A binder for this site on a transposase family protein from Rickettsieae has to deal with several kinds of chemistry at once. The site is a largely nonpolar face of beta strands, with acidic side chains among them and a helix and loop alongside. Covering nonpolar surface is generally favorable, but polar groups that lose their water need new partners.

Target sequence: MNSIIVGIDVSKETFDAAVLINNKVQTRKFNNNSEGFNKLVTWLKSRGTGHVCMEATGIYWKNLAKYLYDYGYKVSVVNPARIKGLQ

Starting minibinder, 93 residues: EEEEEEEEEEEEELEELLEEFEELIEEYGESRGGVRDFLKEKLANLVKVLKNKDNYVELRTDDGDIIIYNKFSFEEIRQFLKVMFELFLRKLQ

Folding the sequences together gives this model.
């Protein structure tokens, strides 16, 4: 309800999610795998339906993005480097 | 003309927010290899992408294509910049 967007920073083995609730940023780290994706969705449920936006390098955002898209979230990805293999 | 004034006010608010982030970045006065330069570059790149409200990116997968939505309102831009800046700062501490 209070969050319009969920920010995510994605790495190879983990990702960090952040939301703005009552003018305070809350953050949590998750494993970058199916278990972590499910825990993220559970964490977000009490915060309402949102727009999930990821800042990531490389390819490690793709599995999370597809999972969230298939679940029903609006998903955005901010990727400053489009060159393969760069970090 | 009233629509133009609203656009100018939104851009001014975003510029003020960006100046606030730049001031916070200067507090990290790193001399070499530059945490400060890294944060400035990430912020500038994020702002550039967020201002492009009409971008869509298709993600091709083995099971089918999905559409990544990159259209943002001003409020979404503000919130994303705020939460991502906080994430980056916490990682530096």
């Amino acid at each position: 309800m209070n969050s319009i967007i969920v920010g995510i920073d994605v790495s190879k083995e983990t990702f960090d999610a952040a939301v703005l609730i009552n003018n305070k940023v809350q953050t949590r780290k998750f494993n970058n795998n199916s278990e972590g994706f499910n825990k993220l969705v559970t964490w977000l449920k009490s915060r309402g339906t949102g727009h999930v936006c990821m800042e990531a390098t490389g390819i490690y955002w793709k599995n999370l993005a597809k999972y969230l898209y298939d679940y029903g979230y609006k998903v955005s990805v901010v990727n400053p480097a489009r060159i393969k293999g760069l970090q | 003309e009233e629509e133009e004034e609203e656009e100018e006010e939104e851009e001014e608010e975003l510029e003020e927010l960006l100046e606030e982030f730049e001031e916070l970045i200067e507090e990290y006065g790193e001399s070499r290899g530059g945490v400060r330069d890294f944060l400035k570059e990430k912020l500038a790149n994020l702002v550039k992408v967020l201002k492009n409200k009409d971008n869509y990116v298709e993600l091709r997968t083995d099971d089918g294509d999905i559409i990544i939505y990159n259209k943002f309102s001003f409020e979404e831009i503000r919130q994303f910049l705020k939460v991502m800046f906080e994430l980056f700062l916490r990682k530096l501490q």

All structures and outcomes here come from evaluating computer-built interfaces, and none has been measured. In the starting model, the binder's third helix lies across the target's strands, its second helix reaches target Glu55, Val78 and Pro80, and its two strands meet the target helix around Lys66. Each step makes substitutions in the running best, initially this starting design. Residues belong to the binder unless identified as the target's.

Step 1 changes Asp65 to Asn, Ile68 to Pro, Tyr69 to Thr and Asn70 to Ala, and computed binding goes up. Position 68 leaves the target strand at Val75 to Val77 for target Tyr69. Thr69 loses a backbone hydrogen bond to target Val75, but Ala70 bonds to target Ser76 and Val57 pairs its backbone with target Val77. The benefit may lie in this rearrangement as a whole, and all four substitutions carry forward.

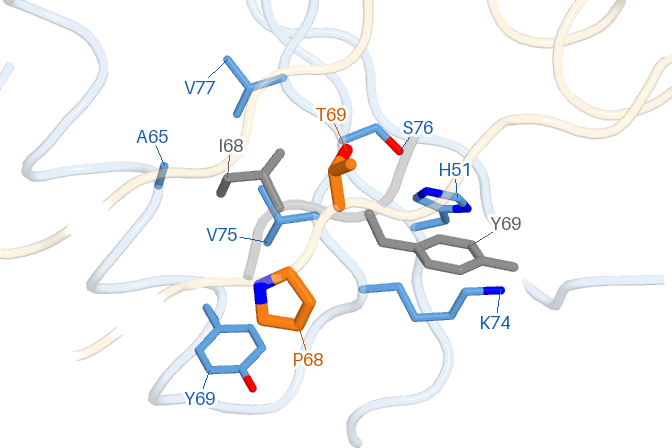
Tyr69 to Thr and Ile68 to Pro, with old side chains gray, new ones orange, and target residues including Tyr69, Val75 and Val77 blue. Each close-up shows one of several predicted models, with close polar atoms joined by dashes; the text goes by what most predictions agree on, which may be fewer bonds.

Step 2 combines Glu41 to Phe, Ile67 to Phe, Ala70 to Met and Phe80 to Ser. The set is expected to reduce affinity sharply. In the third helix, Phe80 covers target Ile5, Gly7 and Cys53, a nonpolar patch that small, polar serine hardly reaches. Met70 also loses the bond to target Ser76. Both losses plausibly contribute, despite a new contact between Phe41 and target Leu86.

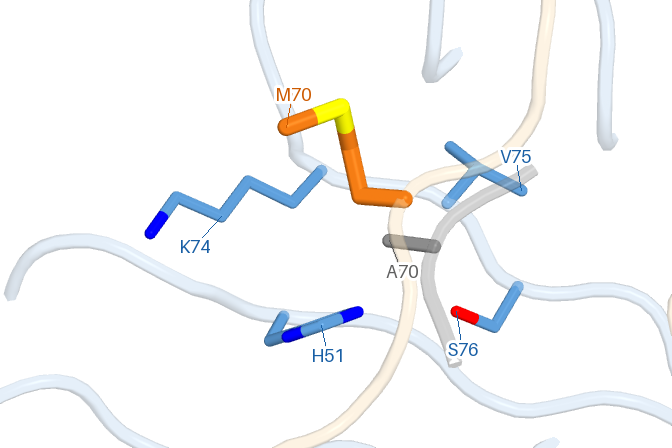
Ala70 to Met beside target His51, Lys74, Val75 and Ser76.

With Phe80 to Trp and Phe88 to Asn, step 3 underperforms in silico. Tryptophan keeps target Ile5 and Cys53 but loses Gly7, while position 88 only grazes the target in either form. The salt bridge from Lys42 to target Glu55 also goes. The larger ring may seat poorly, although its effect is not isolated.

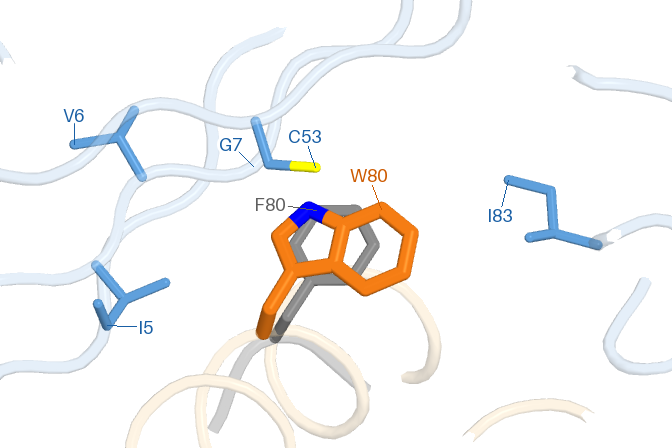
Phe80 to Trp near target Ile5, Gly7 and Cys53.

Step 4 changes Lys42 to Glu, Leu50 to Ser, Ala70 to Arg and Val83 to Thr, and computed binding goes down. Each substitution has a possible cost. Glu42 cannot form the salt bridge with target Glu55, Ser50 lets go of target Val78, and Arg70, though hydrogen bonded to target His51, puts positive charge near target Lys74. The more polar Thr83 loses target Leu20 and Val25.

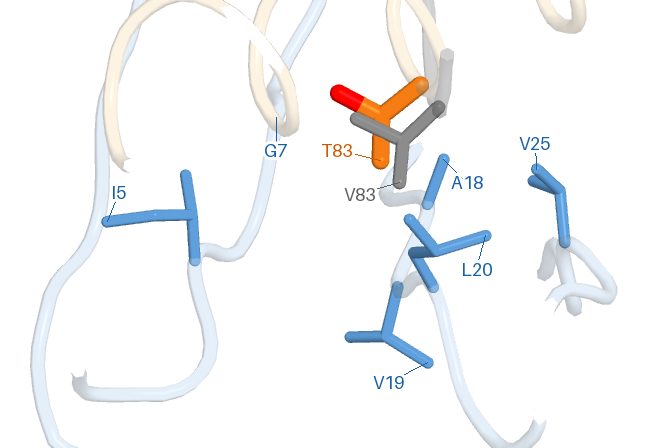
Val83 to Thr with target Ala18, Val19, Leu20 and Val25.

In step 5, Tyr56 to Leu, Ile67 to Phe, Phe72 to Met and Gln79 to Thr leave computed binding about the same. Leu56 loosens the contact with target Val78, and Met72 trades target Ile5 and His51 for Ser76, while Thr79 adds target Leu20. Gains and losses appear to cancel, and the step 1 design remains the running best.

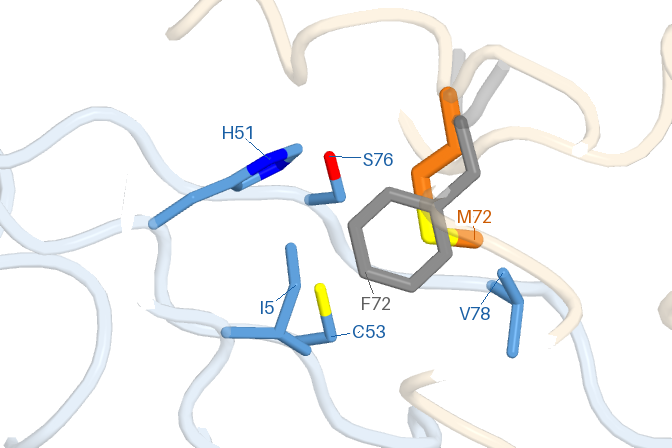
Phe72 to Met among target Ile5, His51, Cys53 and Ser76.

Step 6 pairs Phe72 to Met with Leu87 to Ile and is expected to enhance affinity. In its loop, Met72 keeps only target Cys53. Isoleucine branches closer to the backbone than leucine, and at position 87 it exchanges target Thr27 for Asp9 while retaining Asp16 and Ala18. Asn55 also gains contact with target Asn79. Better shape matching is a reasonable inference, and both substitutions are kept.

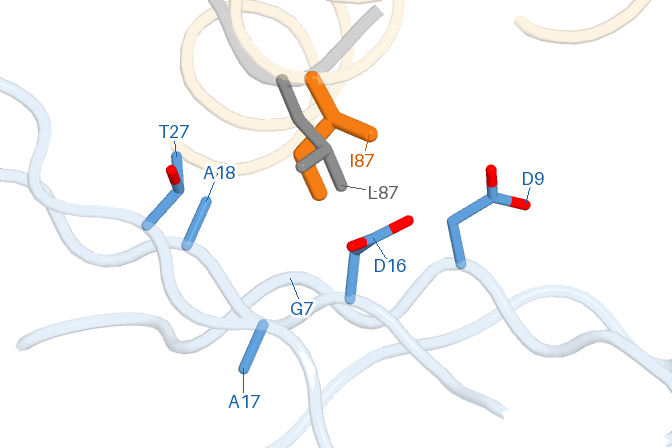
Leu87 to Ile near target Asp9, Asp16, Ala18 and Thr27.

Step 7 changes Met84 to Glu and Ile87 to Ala. Computed binding falls steeply, and the binder shifts position. The old side chains cover target Gly7 to Asp9, Asp16 and Ala18, whereas the new ones make only glancing contact. Alanine probably leaves a gap, and glutamate brings negative charge toward an already acidic surface.

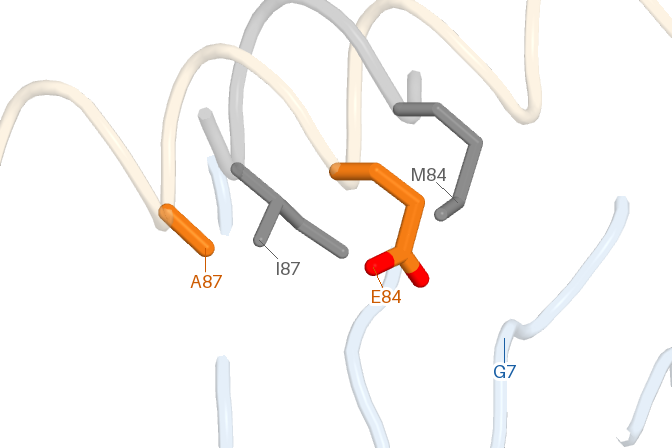
Ile87 to Ala and Met84 to Glu with target Gly7, the old binder superimposed on the new pose.

Arg60 to Asp and Ala70 to Asp, in step 8, make little difference in silico and are not kept. Position 60 only brushes target Lys66 either way. Asp70 preserves the hydrogen bonds that alanine now makes with target Val75 and Ser76. These involve the backbone, which may explain why a different side chain is tolerated.

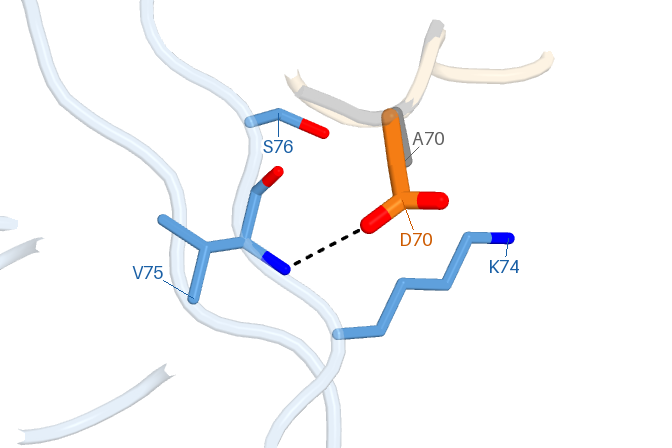
Ala70 to Asp alongside target Lys74, Val75 and Ser76.

Step 9 introduces Asn55 to Leu, Asp62 to Ser, Phe80 to Tyr and Lys91 to Glu, which together are expected to reduce affinity. Two salt bridges disappear, from Asp62 to target Lys66 and from Lys91 to target Asp9, and Glu91 faces the like charges of target Asp9 and Asp16. Leu55 keeps only its backbone bond to target Asn79, and Tyr80 loses target Ile5 and Met54. Charge is a likely factor, but the blame cannot be divided.

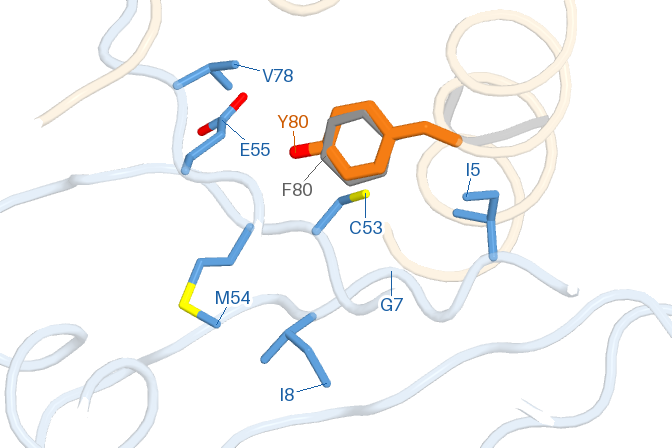
Phe80 to Tyr with target Ile5, Gly7, Cys53 and Met54.

Step 10, Val49 to Gly and Val57 to Pro, underperforms the running best in silico. Val49, in the second helix, rests against target Val78 to Ala81, and glycine has no side chain to fill that space. Proline lacks an amide hydrogen, which fits the loss of the backbone bond from position 57 to target Val77. Contact with target Trp61 goes too.

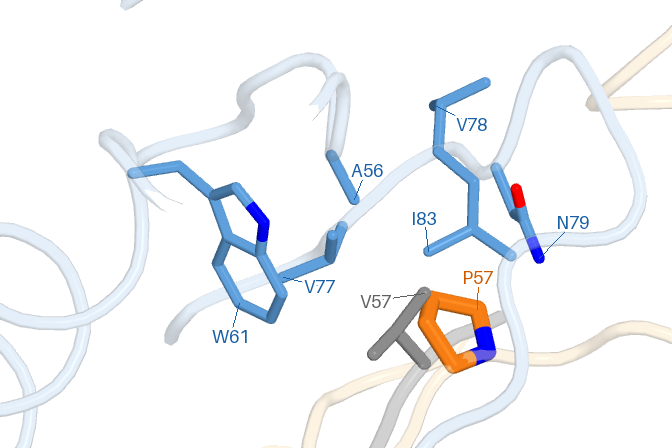
Val57 to Pro near target Trp61, Val77 and Asn79.

Step 11 makes Lys42 to Arg and Leu46 to Met, and predicted affinity holds level. Lysine by now scarcely reaches target Asp9, whereas arginine bridges to both target Asp9 and Glu55. Met46 lies against target Glu55 as leucine does. Salt bridges carry a cost in lost hydration, which may offset their benefit here. The step 6 design stays the running best.

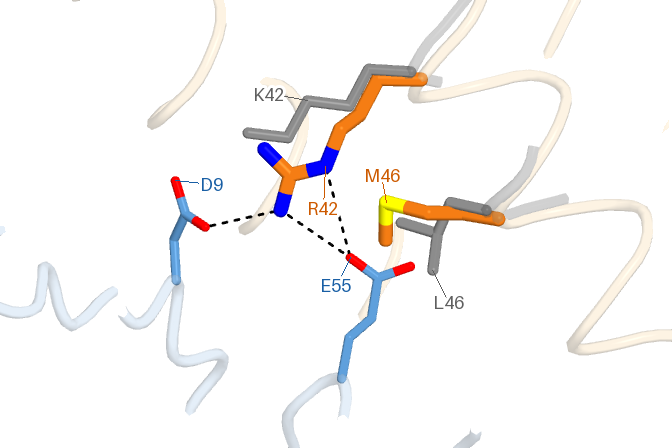
Lys42 to Arg and Leu46 to Met beside target Asp9 and Glu55.

In step 12, Leu59 to Met, Glu75 to Gln, Glu86 to Gln and Ile87 to Arg send computed binding down. Arg87 forms salt bridges with target Asp9 and Glu55 but gives up target Asp16 and Ala18, and the binder moves. Met59 loses target Trp61, and Gln86 loses target Val25. Complementary charge apparently does not make up for the disturbed fit.

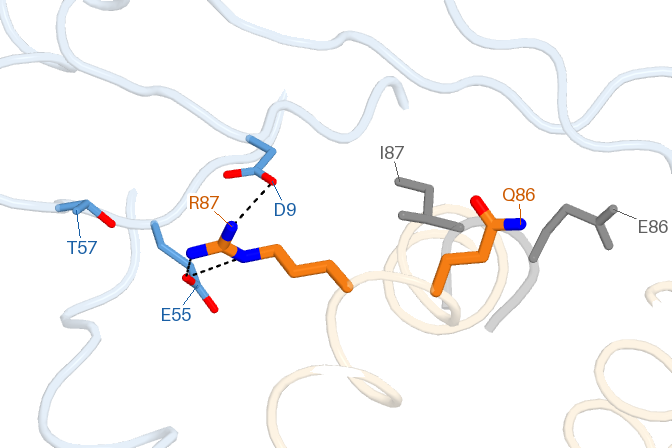
Ile87 to Arg and Glu86 to Gln with target Asp9, Glu55 and Thr57, the old binder overlaid on the new pose.

Step 13 changes Val49 to Ala, Asn52 to Ile, Val83 to Leu and Glu86 to Val, and it outperforms the running best in silico. The longer Leu83 extends to target Ile5, Val6 and Gly7 while still covering target Ala18, Val19 and Val25. Val86 gives target Val25 a nonpolar neighbor, Ile52 reaches target Ala81, and Ala49 retains target Pro80 and Ala81. Broader nonpolar burial is a likely explanation, and all four carry forward.

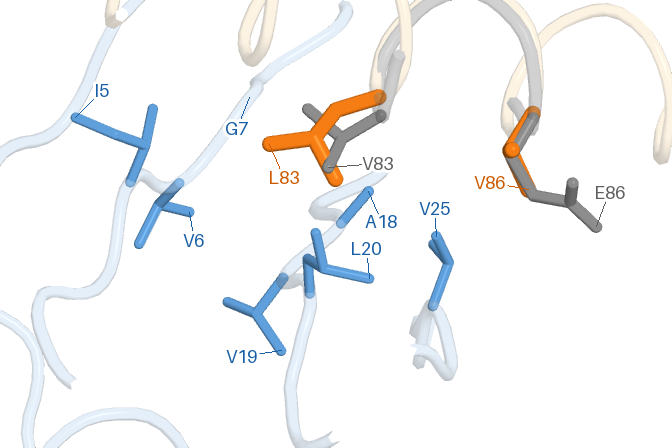
Val83 to Leu and Glu86 to Val over target Ile5, Gly7, Ala18 and Val25.

Step 14 tests Ala49 to Val, Asn55 to Arg, Val57 to Leu and Ala70 to Glu. Computed binding goes down. Positions 57 and 70 keep their partners, and Val49 trades target Ala81 for Val78 and Asn79. The clearest loss is in the loop at position 55, where asparagine makes several hydrogen bonds with target Asn79 and arginine keeps only one. A short amide may suit this spot better.

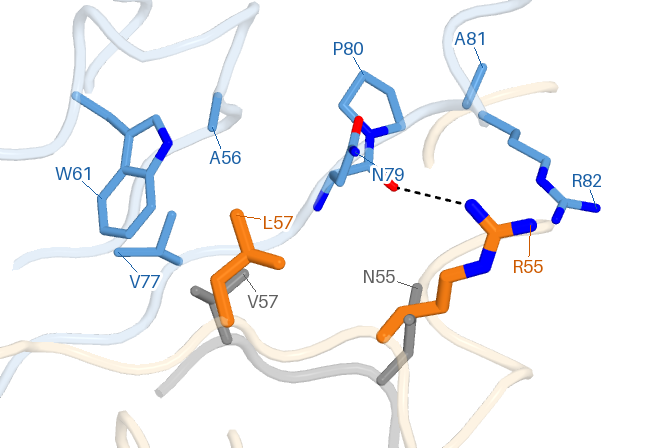
Val57 to Leu and Asn55 to Arg near target Trp61, Val77 and Asn79.

Leu39 to Val and Lys53 to Met, in step 15, are expected to reduce affinity greatly. Neither original residue has a lasting contact with the target, and Met53 even gains one with target Arg82. Yet the second helix loses contacts with target Asp9, Glu55 and Ala81, suggesting an indirect effect on how that helix sits.

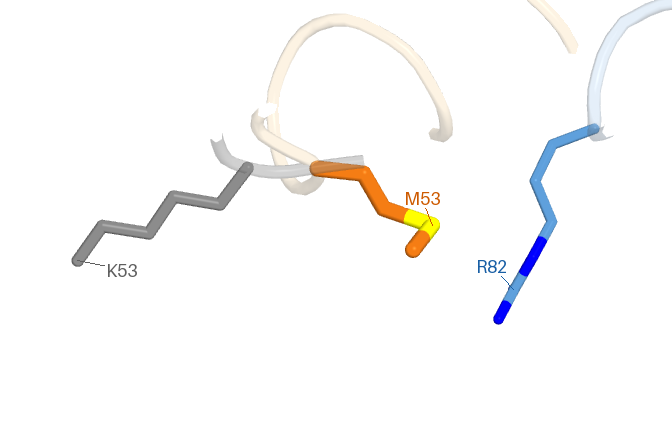
Lys53 to Met beside target Arg82.

Step 16 changes Thr61 to Gln and Lys71 to Arg, and it underperforms by a wide margin in silico. Both positions only skim the target before and after, so their own contacts do not explain the result. The second helix again loses partners, here target Asp9, Glu55 and Pro80.

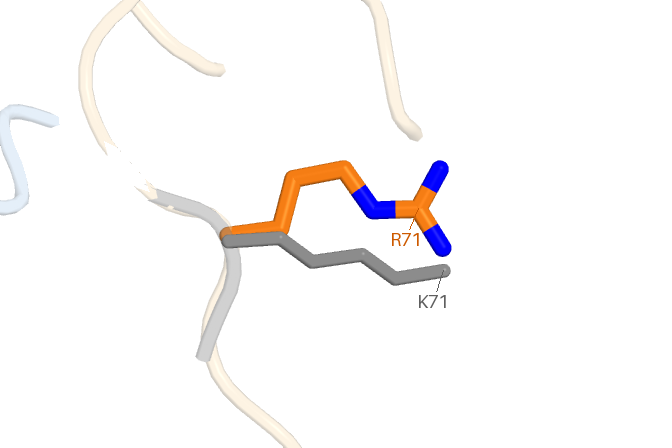
Lys71 to Arg, with no target residue close enough to draw.

Step 17 joins Lys42 to Arg with Val57 to Ala, and computed binding goes up. Arg42 maintains the salt bridge with target Asp9. Ala57 gives up target Asn79 but keeps target Trp61 and the backbone bond to target Val77. A smaller side chain may let that backbone pairing settle more easily, though the contacts show no clear cause. Both substitutions enter the running best.

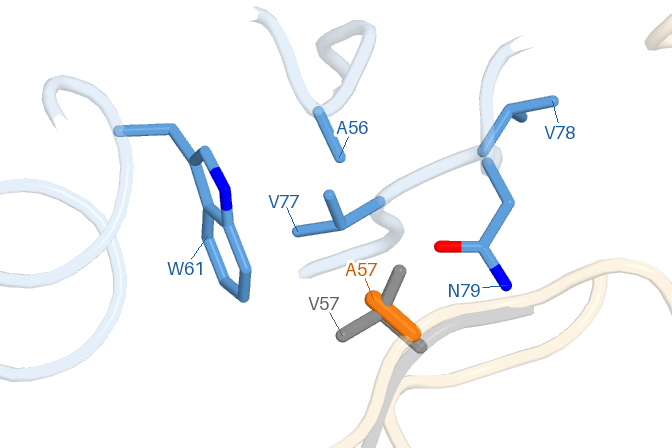
Val57 to Ala with target Trp61, Val77 and Asn79.

With Lys53 to Met and Leu89 to Ile, step 18 shows a large drop in computed binding. Neither position holds onto the target in either form, and the contacts offer no explanation. Met53 is shared with step 15, which makes it a suspect, but neither step tests it alone.

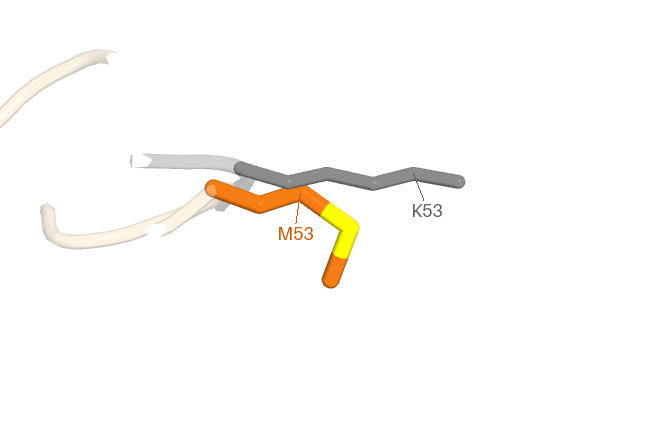
Lys53 to Met, with no target residue near enough to show.

Step 19 changes Glu1 to Asn and Ile67 to Phe, leaving predicted affinity essentially unchanged. Position 1 has no stable partner, and either side chain at position 67 lies against target Tyr69. The aromatic ring seems to add nothing over isoleucine, and the pair is not kept.

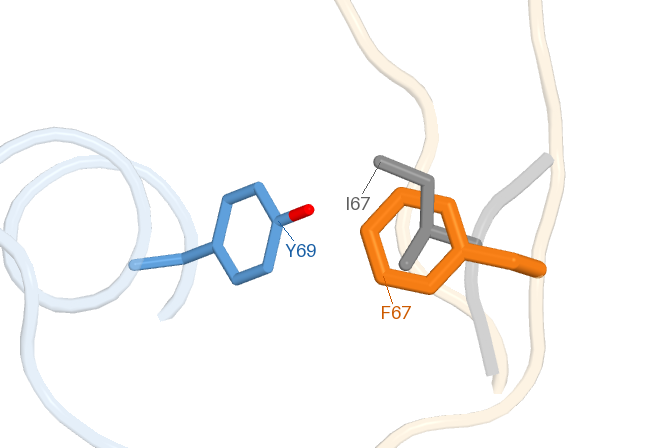
Ile67 to Phe against target Tyr69.

The overall best is the step 17 design, which accumulates the substitutions of steps 1, 6, 13 and 17 and far outperforms the start in silico, with a confidently predicted interface.

Final sequence: EEEEEEEEEEEEELEELLEEFEELIEEYGESRGGVRDFLKERLANLVKALKIKDNYAELRTDDGNIIPTAKMSFEEIRQFLKLMFVIFLRKLQ

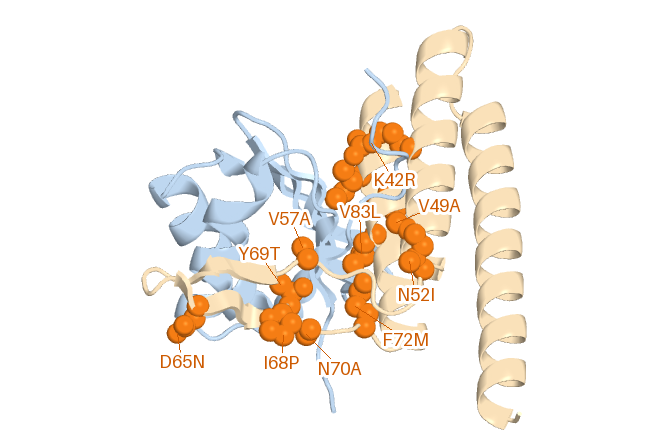
The final complex, with the target pale blue, the binder pale orange, and side chains that differ from the start as orange spheres.

The predictions favor a binder whose third helix lays well-fitted nonpolar side chains across the target's strands. That means Phe80 over target Gly7, Cys53 and Met54, Leu83 spanning target Ile5, Ala18 and Val25, Met84 on target Ile8, Val86 on target Val25, and Ile87 by target Asp16 and Ala18. Around this core they favor complementary charge, with Arg42 and Lys91 facing target Asp9, Asp62 facing target Lys66, and Glu76 facing target Lys74. Along target Val75 to Asn79, they favor compact loop residues that make backbone hydrogen bonds, namely Asn55, Ala57 and Ala70, with Ala49 against the adjoining target loop.

Because substitutions come in groups, the cautions are inferences. The predictions argue against replacing Phe80 with serine or a larger aromatic, putting polar or charged residues at 83, 84 or 87, shrinking 87 to alanine, and placing acids at 42 or 91. They also disfavor glycine at 49 with proline at 57, and they favor leaving Lys53, Thr61 and Lys71 as they are, even though these residues make little or no contact with the target.